# Substitutions in a helical minibinder against a Pseudomonas DUF1311 protein

The target is a DUF1311 domain-containing protein from Pseudomonas. Its site is mostly helical, with a hydrophobic patch bordered by acidic residues and glutamines.

Target sequence: MKSVIAGSMLALSSQAMAGSECGQFISDVDIIECVTQESERADARLDDTFQSLLDELESQGQNNPHALEARELLIRAQNQWAAFRKTDCDAQFALDQGGSVRLPAYQFCMIDHAQQREQQLEGFID

Starting 66-residue binder: MTLRQQEQNGQHEQYQAFRAALREVRQRYPGEEEAAERDAAMHEVLLRPMAARFELQQEFRALARQ

This is the structural model for those sequences.
């Protein structure tokens, strides 16, 4: 509600009026919906960062073949990272055999990995 | 560091604390006979990061408005 009122909000309107907020309505169904939406947003942000990095390296590659080599290697690394993330979170999920926490805990693991990877890729192009 | 990165770092710390709390619950209630107590304790642990993430999101939304 208050986020809708902010005056500079048009620059951040989608963020300030973002969908479900974790914690406002805490039931098991609300928790799952919230964390799933956050996971989808985290994945989308990571993909945007990754594609922007690939586009930058492709542009640099017009004058530097090493940038094209880096681009190819990053594609392979991202695929390997995605497989690692899934297996890592599956292992964590196997340990957390406590009924109602299994899915949310898995989703938090996936989100945390995505956010760390996003920052790693941002650091690569800086 | 951007505000987004600062919020993400805060969320990462909350996630690490959540994992540590789950480990402590598993250690406290390791057996099959304790499964109901373990499940209840794990559910209680889950509610903490949900509330903390909401408060963190509100804090950073307020900072972004300045």

All structures and binding outcomes here are predicted, not measured. Each design modifies the incumbent, the best binder so far, and is compared with it. Residues belong to the binder unless labelled as the target's.

## Design 1: p.Gln8Phe/p.Leu46Trp

Gln8, in helix 1, hydrogen-bonds to target Glu118 and Gln119. Leu46, in helix 2, rests against target Ile31, Val101, Pro104 and Phe108. The pair appears to impair predicted binding greatly and is discarded. Phe8 loses the hydrogen bonds, and Trp46 trades target Phe108 for target Asp28. Lost polarity or added bulk could be responsible.

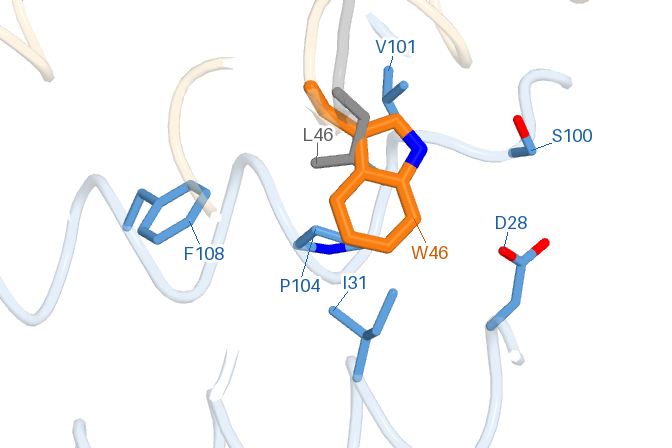
p.Leu46Trp (old side chain gray, new orange) with target Ile31, Val101, Pro104 and Phe108 (blue). These views use one predicted model apiece and draw its polar contacts as dashes; the text follows the consensus of the predictions, so the two can differ.

## Design 2: p.Tyr15Val/p.Met42Gln

Tyr15, in helix 1, lies against target Phe108, Cys109 and Asp112; Met42, in helix 2, meets target Val101. Our model estimates that the substitutions sharply diminish binding, and the incumbent stays. No reliable pose emerges. Valine may be too small to replace the ring, although neither change is isolated.

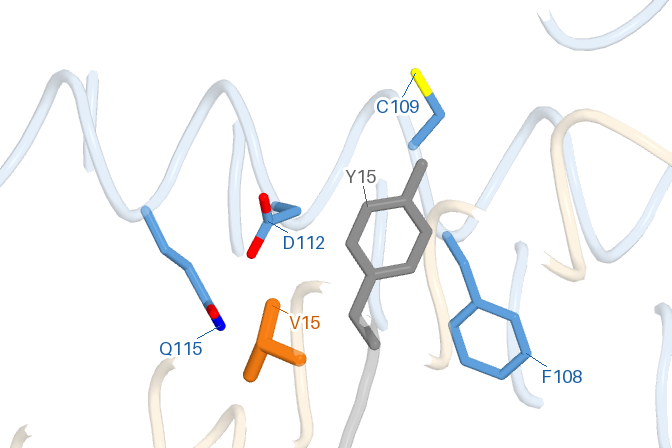
p.Tyr15Val overlaid on the earlier pose, with target Phe108, Cys109 and Asp112.

## Design 3: p.Gln8Phe/p.Arg61Ala

Gln8 bonds to target Glu118 and Gln119, while Arg61, late in helix 2, forms a salt bridge with target Glu21. The variant's modelled interaction loses strength against the incumbent, which is retained. Phe8 keeps its neighbours but cannot hydrogen-bond to them, and Ala61 makes no lasting contact. Either loss may contribute.

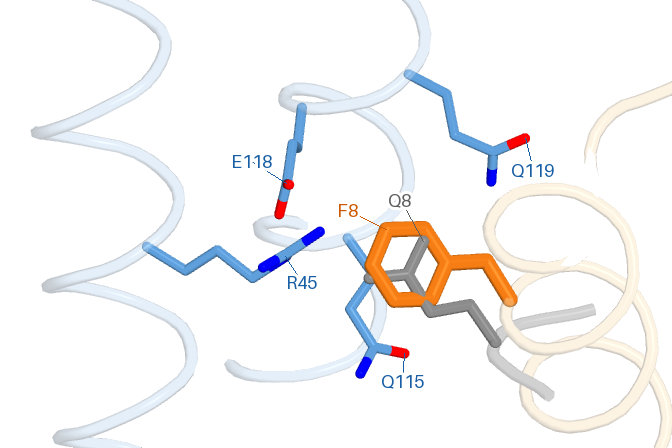
p.Gln8Phe with target Gln115, Glu118 and Gln119.

## Design 4: p.Arg53Lys/p.Arg65Leu

In helix 2, Arg53 pairs with target Glu38 and leans on target Phe108; Arg65 has no stable partner. The combination is notable for impairing predicted binding, and is dropped. Lys53 keeps the packing but loses the salt bridge, while Leu65 stays unengaged. Arginine's reach may matter beyond its charge.

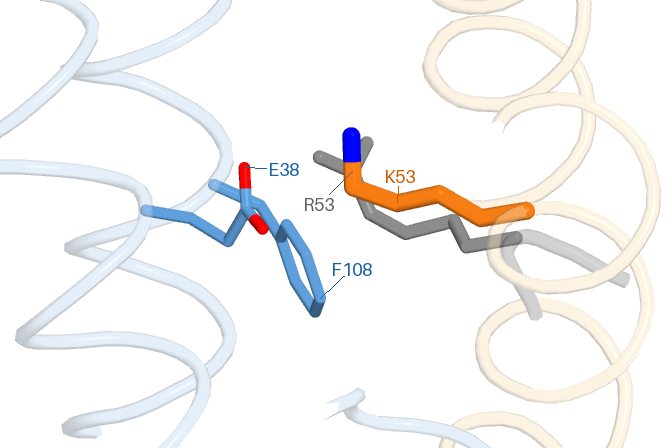
p.Arg53Lys with target Glu38 and Phe108.

## Design 5: p.Gln11Asp/p.Arg26Lys

In helix 1, Gln11 hydrogen-bonds to target Gln115, and Arg26 contacts target Leu95 and pairs with target Asp96. The substitutions appear to impair computed binding severely and are not kept. Both polar links survive, though packing on target Leu95 goes. The contacts hardly explain so large a loss; Asp11 may be unwelcome near an acidic surface.

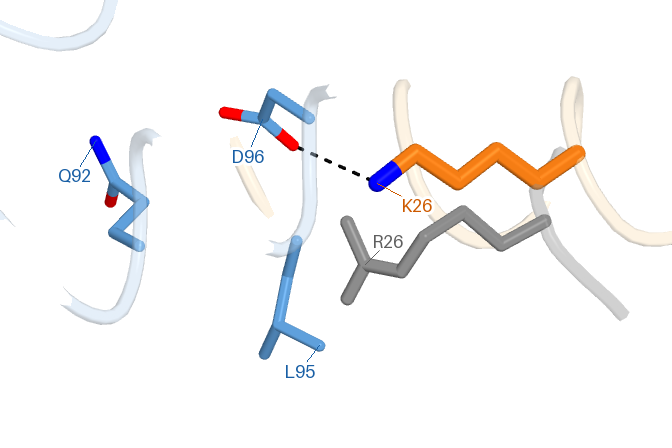
p.Arg26Lys with target Gln92, Leu95 and Asp96.

## Design 6: p.Tyr15Asp/p.Phe54Tyr

Tyr15 covers target Phe108, Cys109 and Asp112, and Phe54, in helix 2, lines the target's Glu21–Gln24 stretch. Our model estimates greatly diminished binding, so the incumbent stands. The binder cannot be placed reliably. A carboxylate beside target Asp112 is plausibly repulsive, but the hydroxyl of Tyr54 may also interfere.

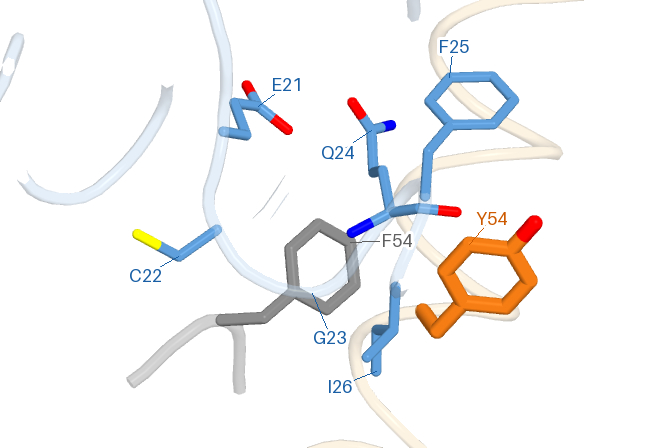
p.Phe54Tyr overlaid on the earlier pose, with target Glu21 through Ile26.

## Design 7: p.Gln8Glu/p.His43Arg

Gln8 bonds to target Glu118 and Gln119; His43, in helix 2, grazes target Asp28, Ser100 and Val101. The predicted interaction roughly keeps the incumbent's strength, and the pair is not adopted. Glu8 still bonds to target Gln119 but sits near the like charge of target Glu118. A salt bridge from Arg43 to target Asp28 may compensate.

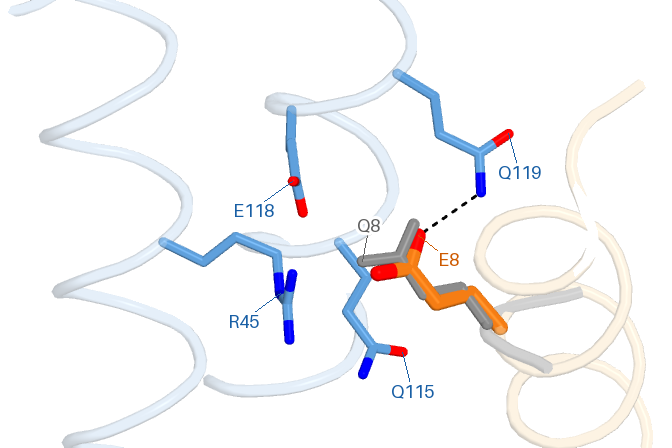
p.Gln8Glu with target Gln115, Glu118 and Gln119.

## Design 8: p.Leu22Ala/p.Leu47Lys

Leu22, in helix 1, brushes target Asp96 and Ala105; Leu47, in helix 2, skims target Ile26 and Ile31. The pair merits attention because it impairs predicted binding despite such light contacts, and it is discarded. Neither replacement engages the target steadily, and the cause remains unclear.

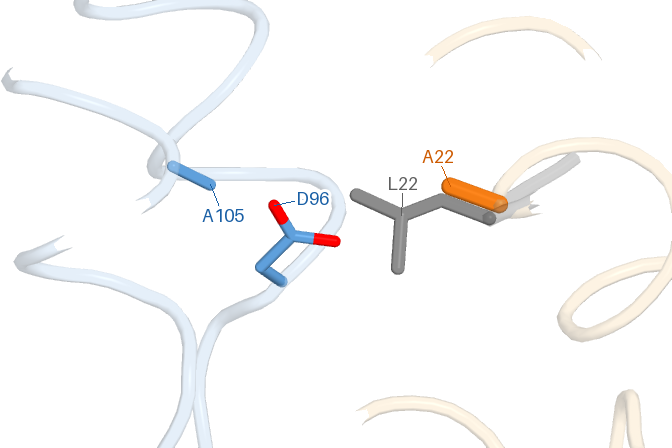
p.Leu22Ala with target Asp96 and Ala105.

## Design 9: p.Tyr15Leu/p.Ala64Phe

Tyr15 sits on target Phe108, Cys109 and Asp112, whereas Ala64, near the end of helix 2, has no regular contact. The pair appears to impair modelled binding greatly and is dropped. As with the earlier Tyr15 replacements, no dependable pose results, suggesting that hydrophobicity alone cannot replace this ring.

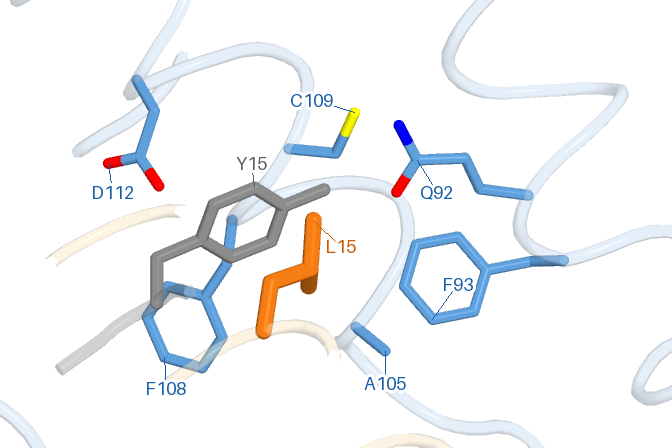
p.Tyr15Leu with target Phe93, Phe108, Cys109 and Asp112.

## Design 10: p.Arg19Lys/p.Gln57Lys

Arg19, in helix 1, hydrogen-bonds to target Gln92, and Gln57, in helix 2, to target Glu38. Our model estimates that the substitutions boost binding, and this design becomes the incumbent. Lys57 forms a salt bridge with target Glu38 despite nearby target Arg41. Lys19, Tyr15 and Leu22 all now contact target Phe93. Charge pairing, added packing or both may explain the gain.

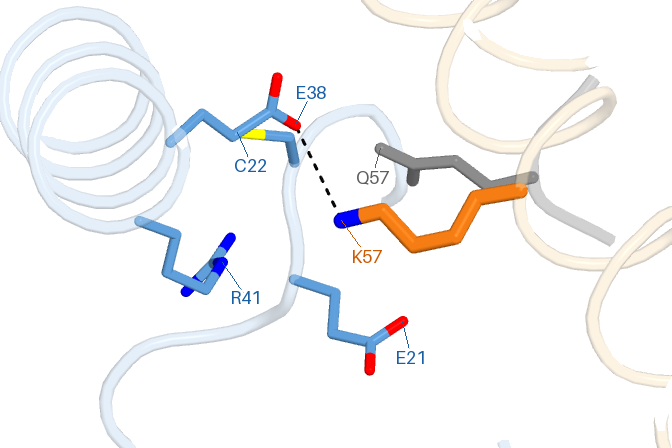
p.Gln57Lys with target Glu21, Glu38 and Arg41.

## Design 11: p.Gln8Leu/p.Ala51Tyr

Gln8 bonds to target Glu118 and Gln119; Ala51, in helix 2, just reaches target Gly23. The computed interaction loses much strength against the incumbent, which stays. The pose shifts, Leu8 offers only packing and Tyr51 finds no stable partner. Arg4 and Gln5 also release target Glu122, suggesting a disrupted polar network.

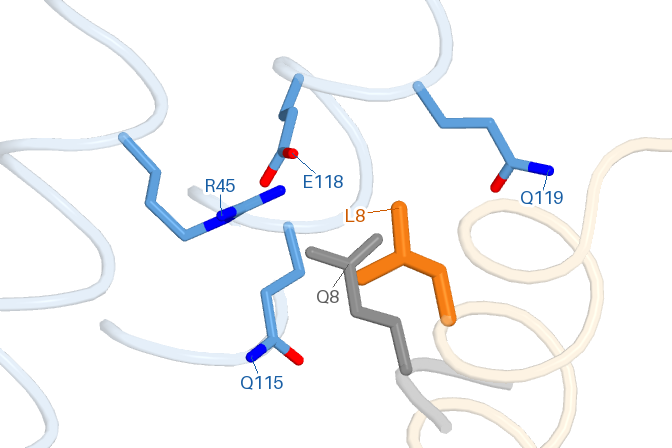
p.Gln8Leu with target Gln115, Glu118 and Gln119.

## Design 12: p.Met50Gln/p.Arg61Pro

Met50, in helix 2, nestles among target Cys22, Ile31, Cys34, Val35 and Phe108; Arg61 pairs with target Glu21. The design is instructive because it impairs predicted binding, and it is set aside. The binder moves, and neither new residue holds a contact. Glutamine probably suits the hydrophobic pocket poorly, and proline may distort the helix.

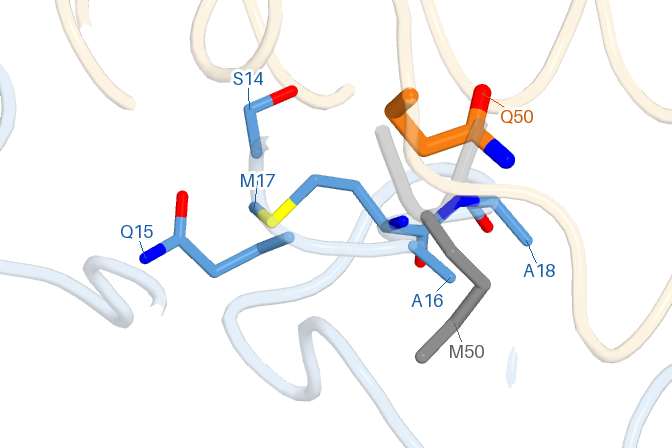
p.Met50Gln, with the old binder overlaid on the new pose and target Ser14 through Ala18.

## Design 13: p.Arg26Phe/p.Phe54Ile

Arg26 engages target Leu95 and Asp96, and Phe54 lies along target Glu21–Gln24. The pair appears to impair predicted binding severely and is not kept. No trustworthy pose is available to explain this, though phenylalanine cannot form a salt bridge and isoleucine lacks a flat ring.

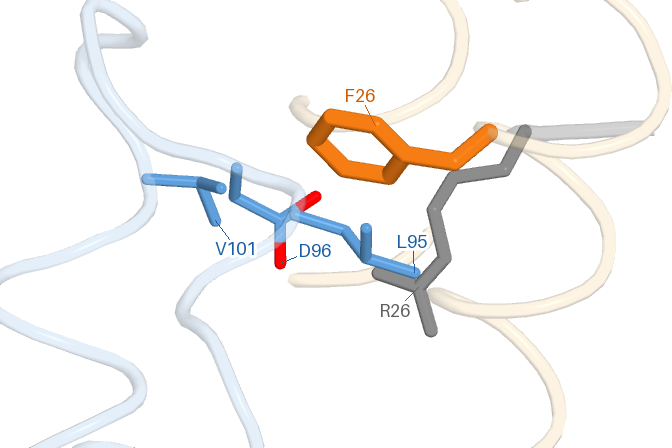
p.Arg26Phe overlaid on the earlier pose, with target Leu95, Asp96 and Val101.

## Design 14: p.His12Arg/p.Leu22Arg

In helix 1, His12 hydrogen-bonds to target Asp112, and Leu22 touches target Phe93. Our model estimates sharply diminished binding, leaving the incumbent in place. Arg12 and Arg22 form salt bridges with target Asp112 and Asp96 respectively, but packing around target Phe93 is lost. The long side chains may disturb the fit more than their charges repay.

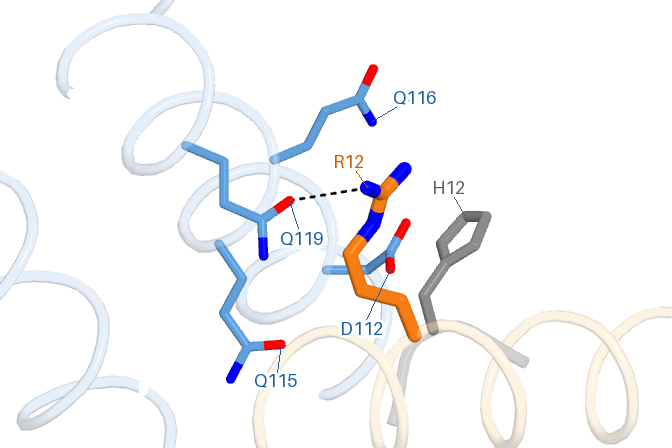
p.His12Arg with target Asp112 and Gln116.

## Design 15: p.Arg4Tyr/p.Met50Glu

Arg4, early in helix 1, lies against target Arg45 and pairs with target Glu118 and Glu122. Met50 fills the pocket by target Ile31 and Phe108. The modelled interaction is far weaker than the incumbent's, and the pair is dropped. In a shifted pose, Tyr4 hydrogen-bonds to target Arg45 and Glu118, while Glu50 is disengaged, plausibly because burying a charge is costly.

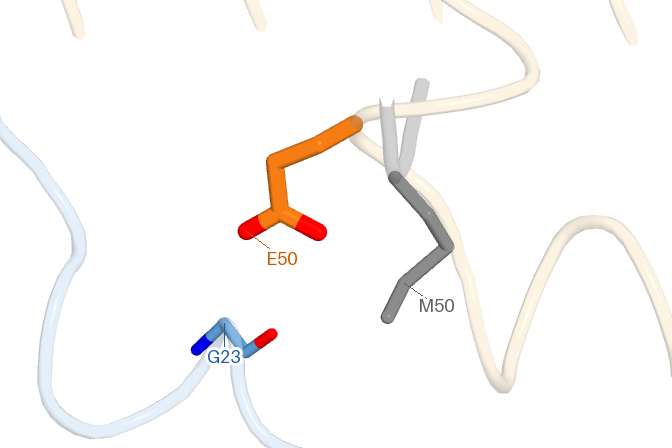
p.Met50Glu, with the old binder overlaid on the new pose and target Gly23.

## Design 16: p.His43Arg/p.Phe54His

His43 now hydrogen-bonds to target Asp28, and Phe54 covers target Glu21–Gln24. The pair is worth noting because it hardly moves predicted binding; the incumbent remains. Arg43 meets target Ser100, and His54 retains only target Gly23. A smaller ring may suffice here.

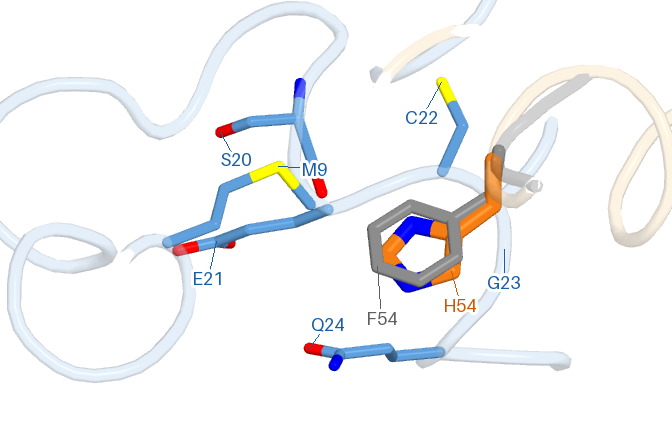
p.Phe54His with target Ser20 through Gln24.

## Design 17: p.Met42Gln/p.Pro49Phe

In helix 2, Met42 contacts target Asp96 and Val101, and Pro49 touches target Phe108. The pair appears to improve predicted binding and is carried forward. Gln42 keeps target Val101, Phe49 rests on target Phe108, and His12 gains target Gln116, although Leu46 and Met50 shed some packing. Aromatic contact and removal of a helical proline may help, but neither substitution is isolated. The tolerance of Gln42 here further implicates Val15 in design 2.

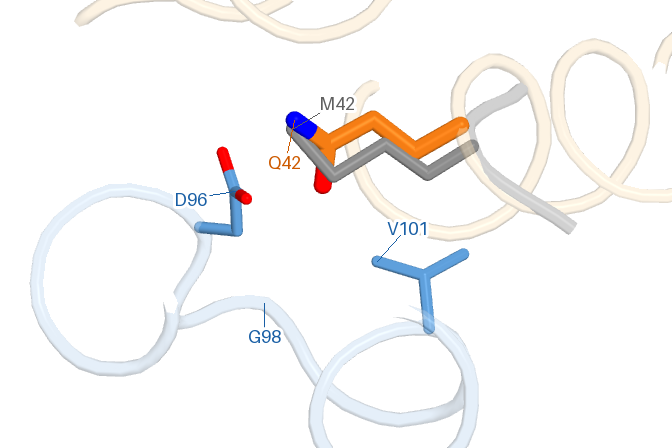
p.Met42Gln with target Asp96, Gly98 and Val101.

## Design 18: p.Leu22Val/p.Leu46Met

Leu22 now only grazes target Asp96, Val101 and Ala105, while Leu46 contacts target Ile31, Val101 and Pro104. Our model estimates essentially unchanged binding, and the incumbent stays. Val22 remains peripheral, and Met46 keeps target Val101 and Pro104, suggesting that a flexible hydrophobic chain can stand in for leucine.

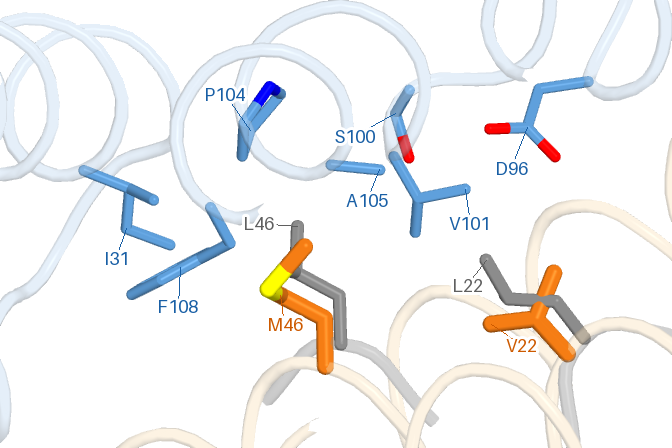
p.Leu22Val/p.Leu46Met with target Ile31, Asp96, Val101 and Pro104.

## Design 19: p.Arg26Met/p.Arg61Thr

Arg26 and Arg61 form salt bridges with target Asp96 and Glu21 respectively. The predicted interaction keeps about the incumbent's strength, and the pair is not adopted. Met26 merely brushes target Leu95, Thr61 has no steady partner, and Met50 gains target Phe25. Both bridges seem dispensable in this background, so their loss may not explain designs 3, 12 and 13.

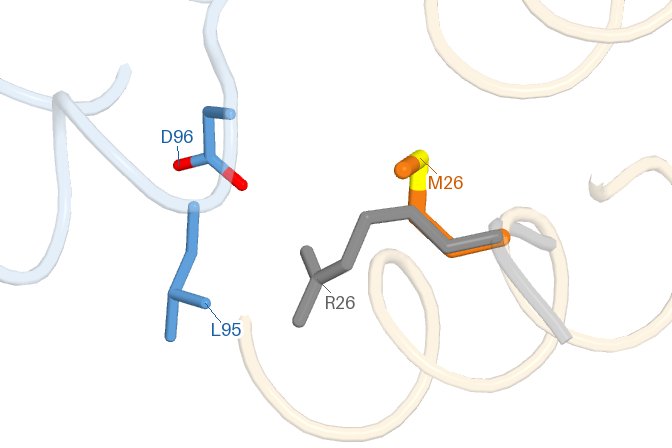
p.Arg26Met with target Leu95 and Asp96.

## The final design: p.Arg19Lys/p.Met42Gln/p.Pro49Phe/p.Gln57Lys

Design 17 is the overall best, with a confidently modelled interface and far better predicted binding than the start.

Final sequence: MTLRQQEQNGQHEQYQAFKAALREVRQRYPGEEEAAERDAAQHEVLLRFMAARFELKQEFRALARQ

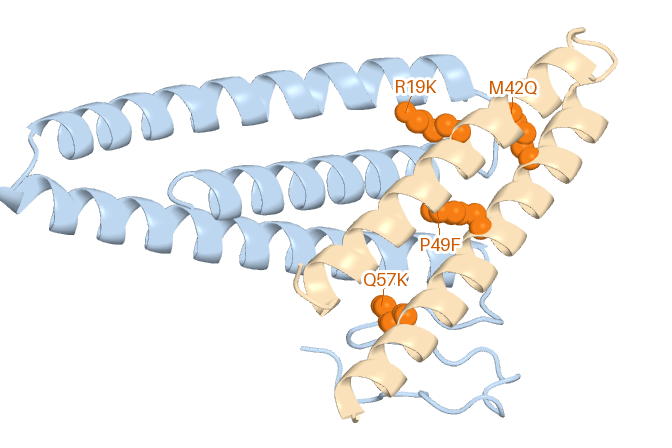
The final complex, with the target pale blue, the binder pale orange and side chains differing from the start as orange spheres.

## What the target wants from a binder

Because the substitutions come in pairs, positional preferences are inferences. The predictions favor a hydrophobic centre around target Phe108, Ile31 and Val101, supplied by aromatic Tyr15 and Phe49, nonpolar Met50, and leucine or methionine at binder position 46. Phenylalanine or histidine at binder position 54 suits the loop around target Gly23.

Around this centre, they favor hydrogen bonds from Gln8, Gln11 and His12 to the target helix spanning Asp112 to Gln119, and Arg53 reaching target Glu38. Lys19, Gln42 and Lys57 accompany predicted gains, but their roles are uncertain: in the final model, Lys57 rests on target Glu21 and Lys19 makes no firm contact.

The predictions disfavor smaller, nonaromatic residues at binder position 15, polar or charged ones at 50, and hydrophobic ones at 8. They also argue against adding salt bridges at the expense of packing, even on this acidic surface.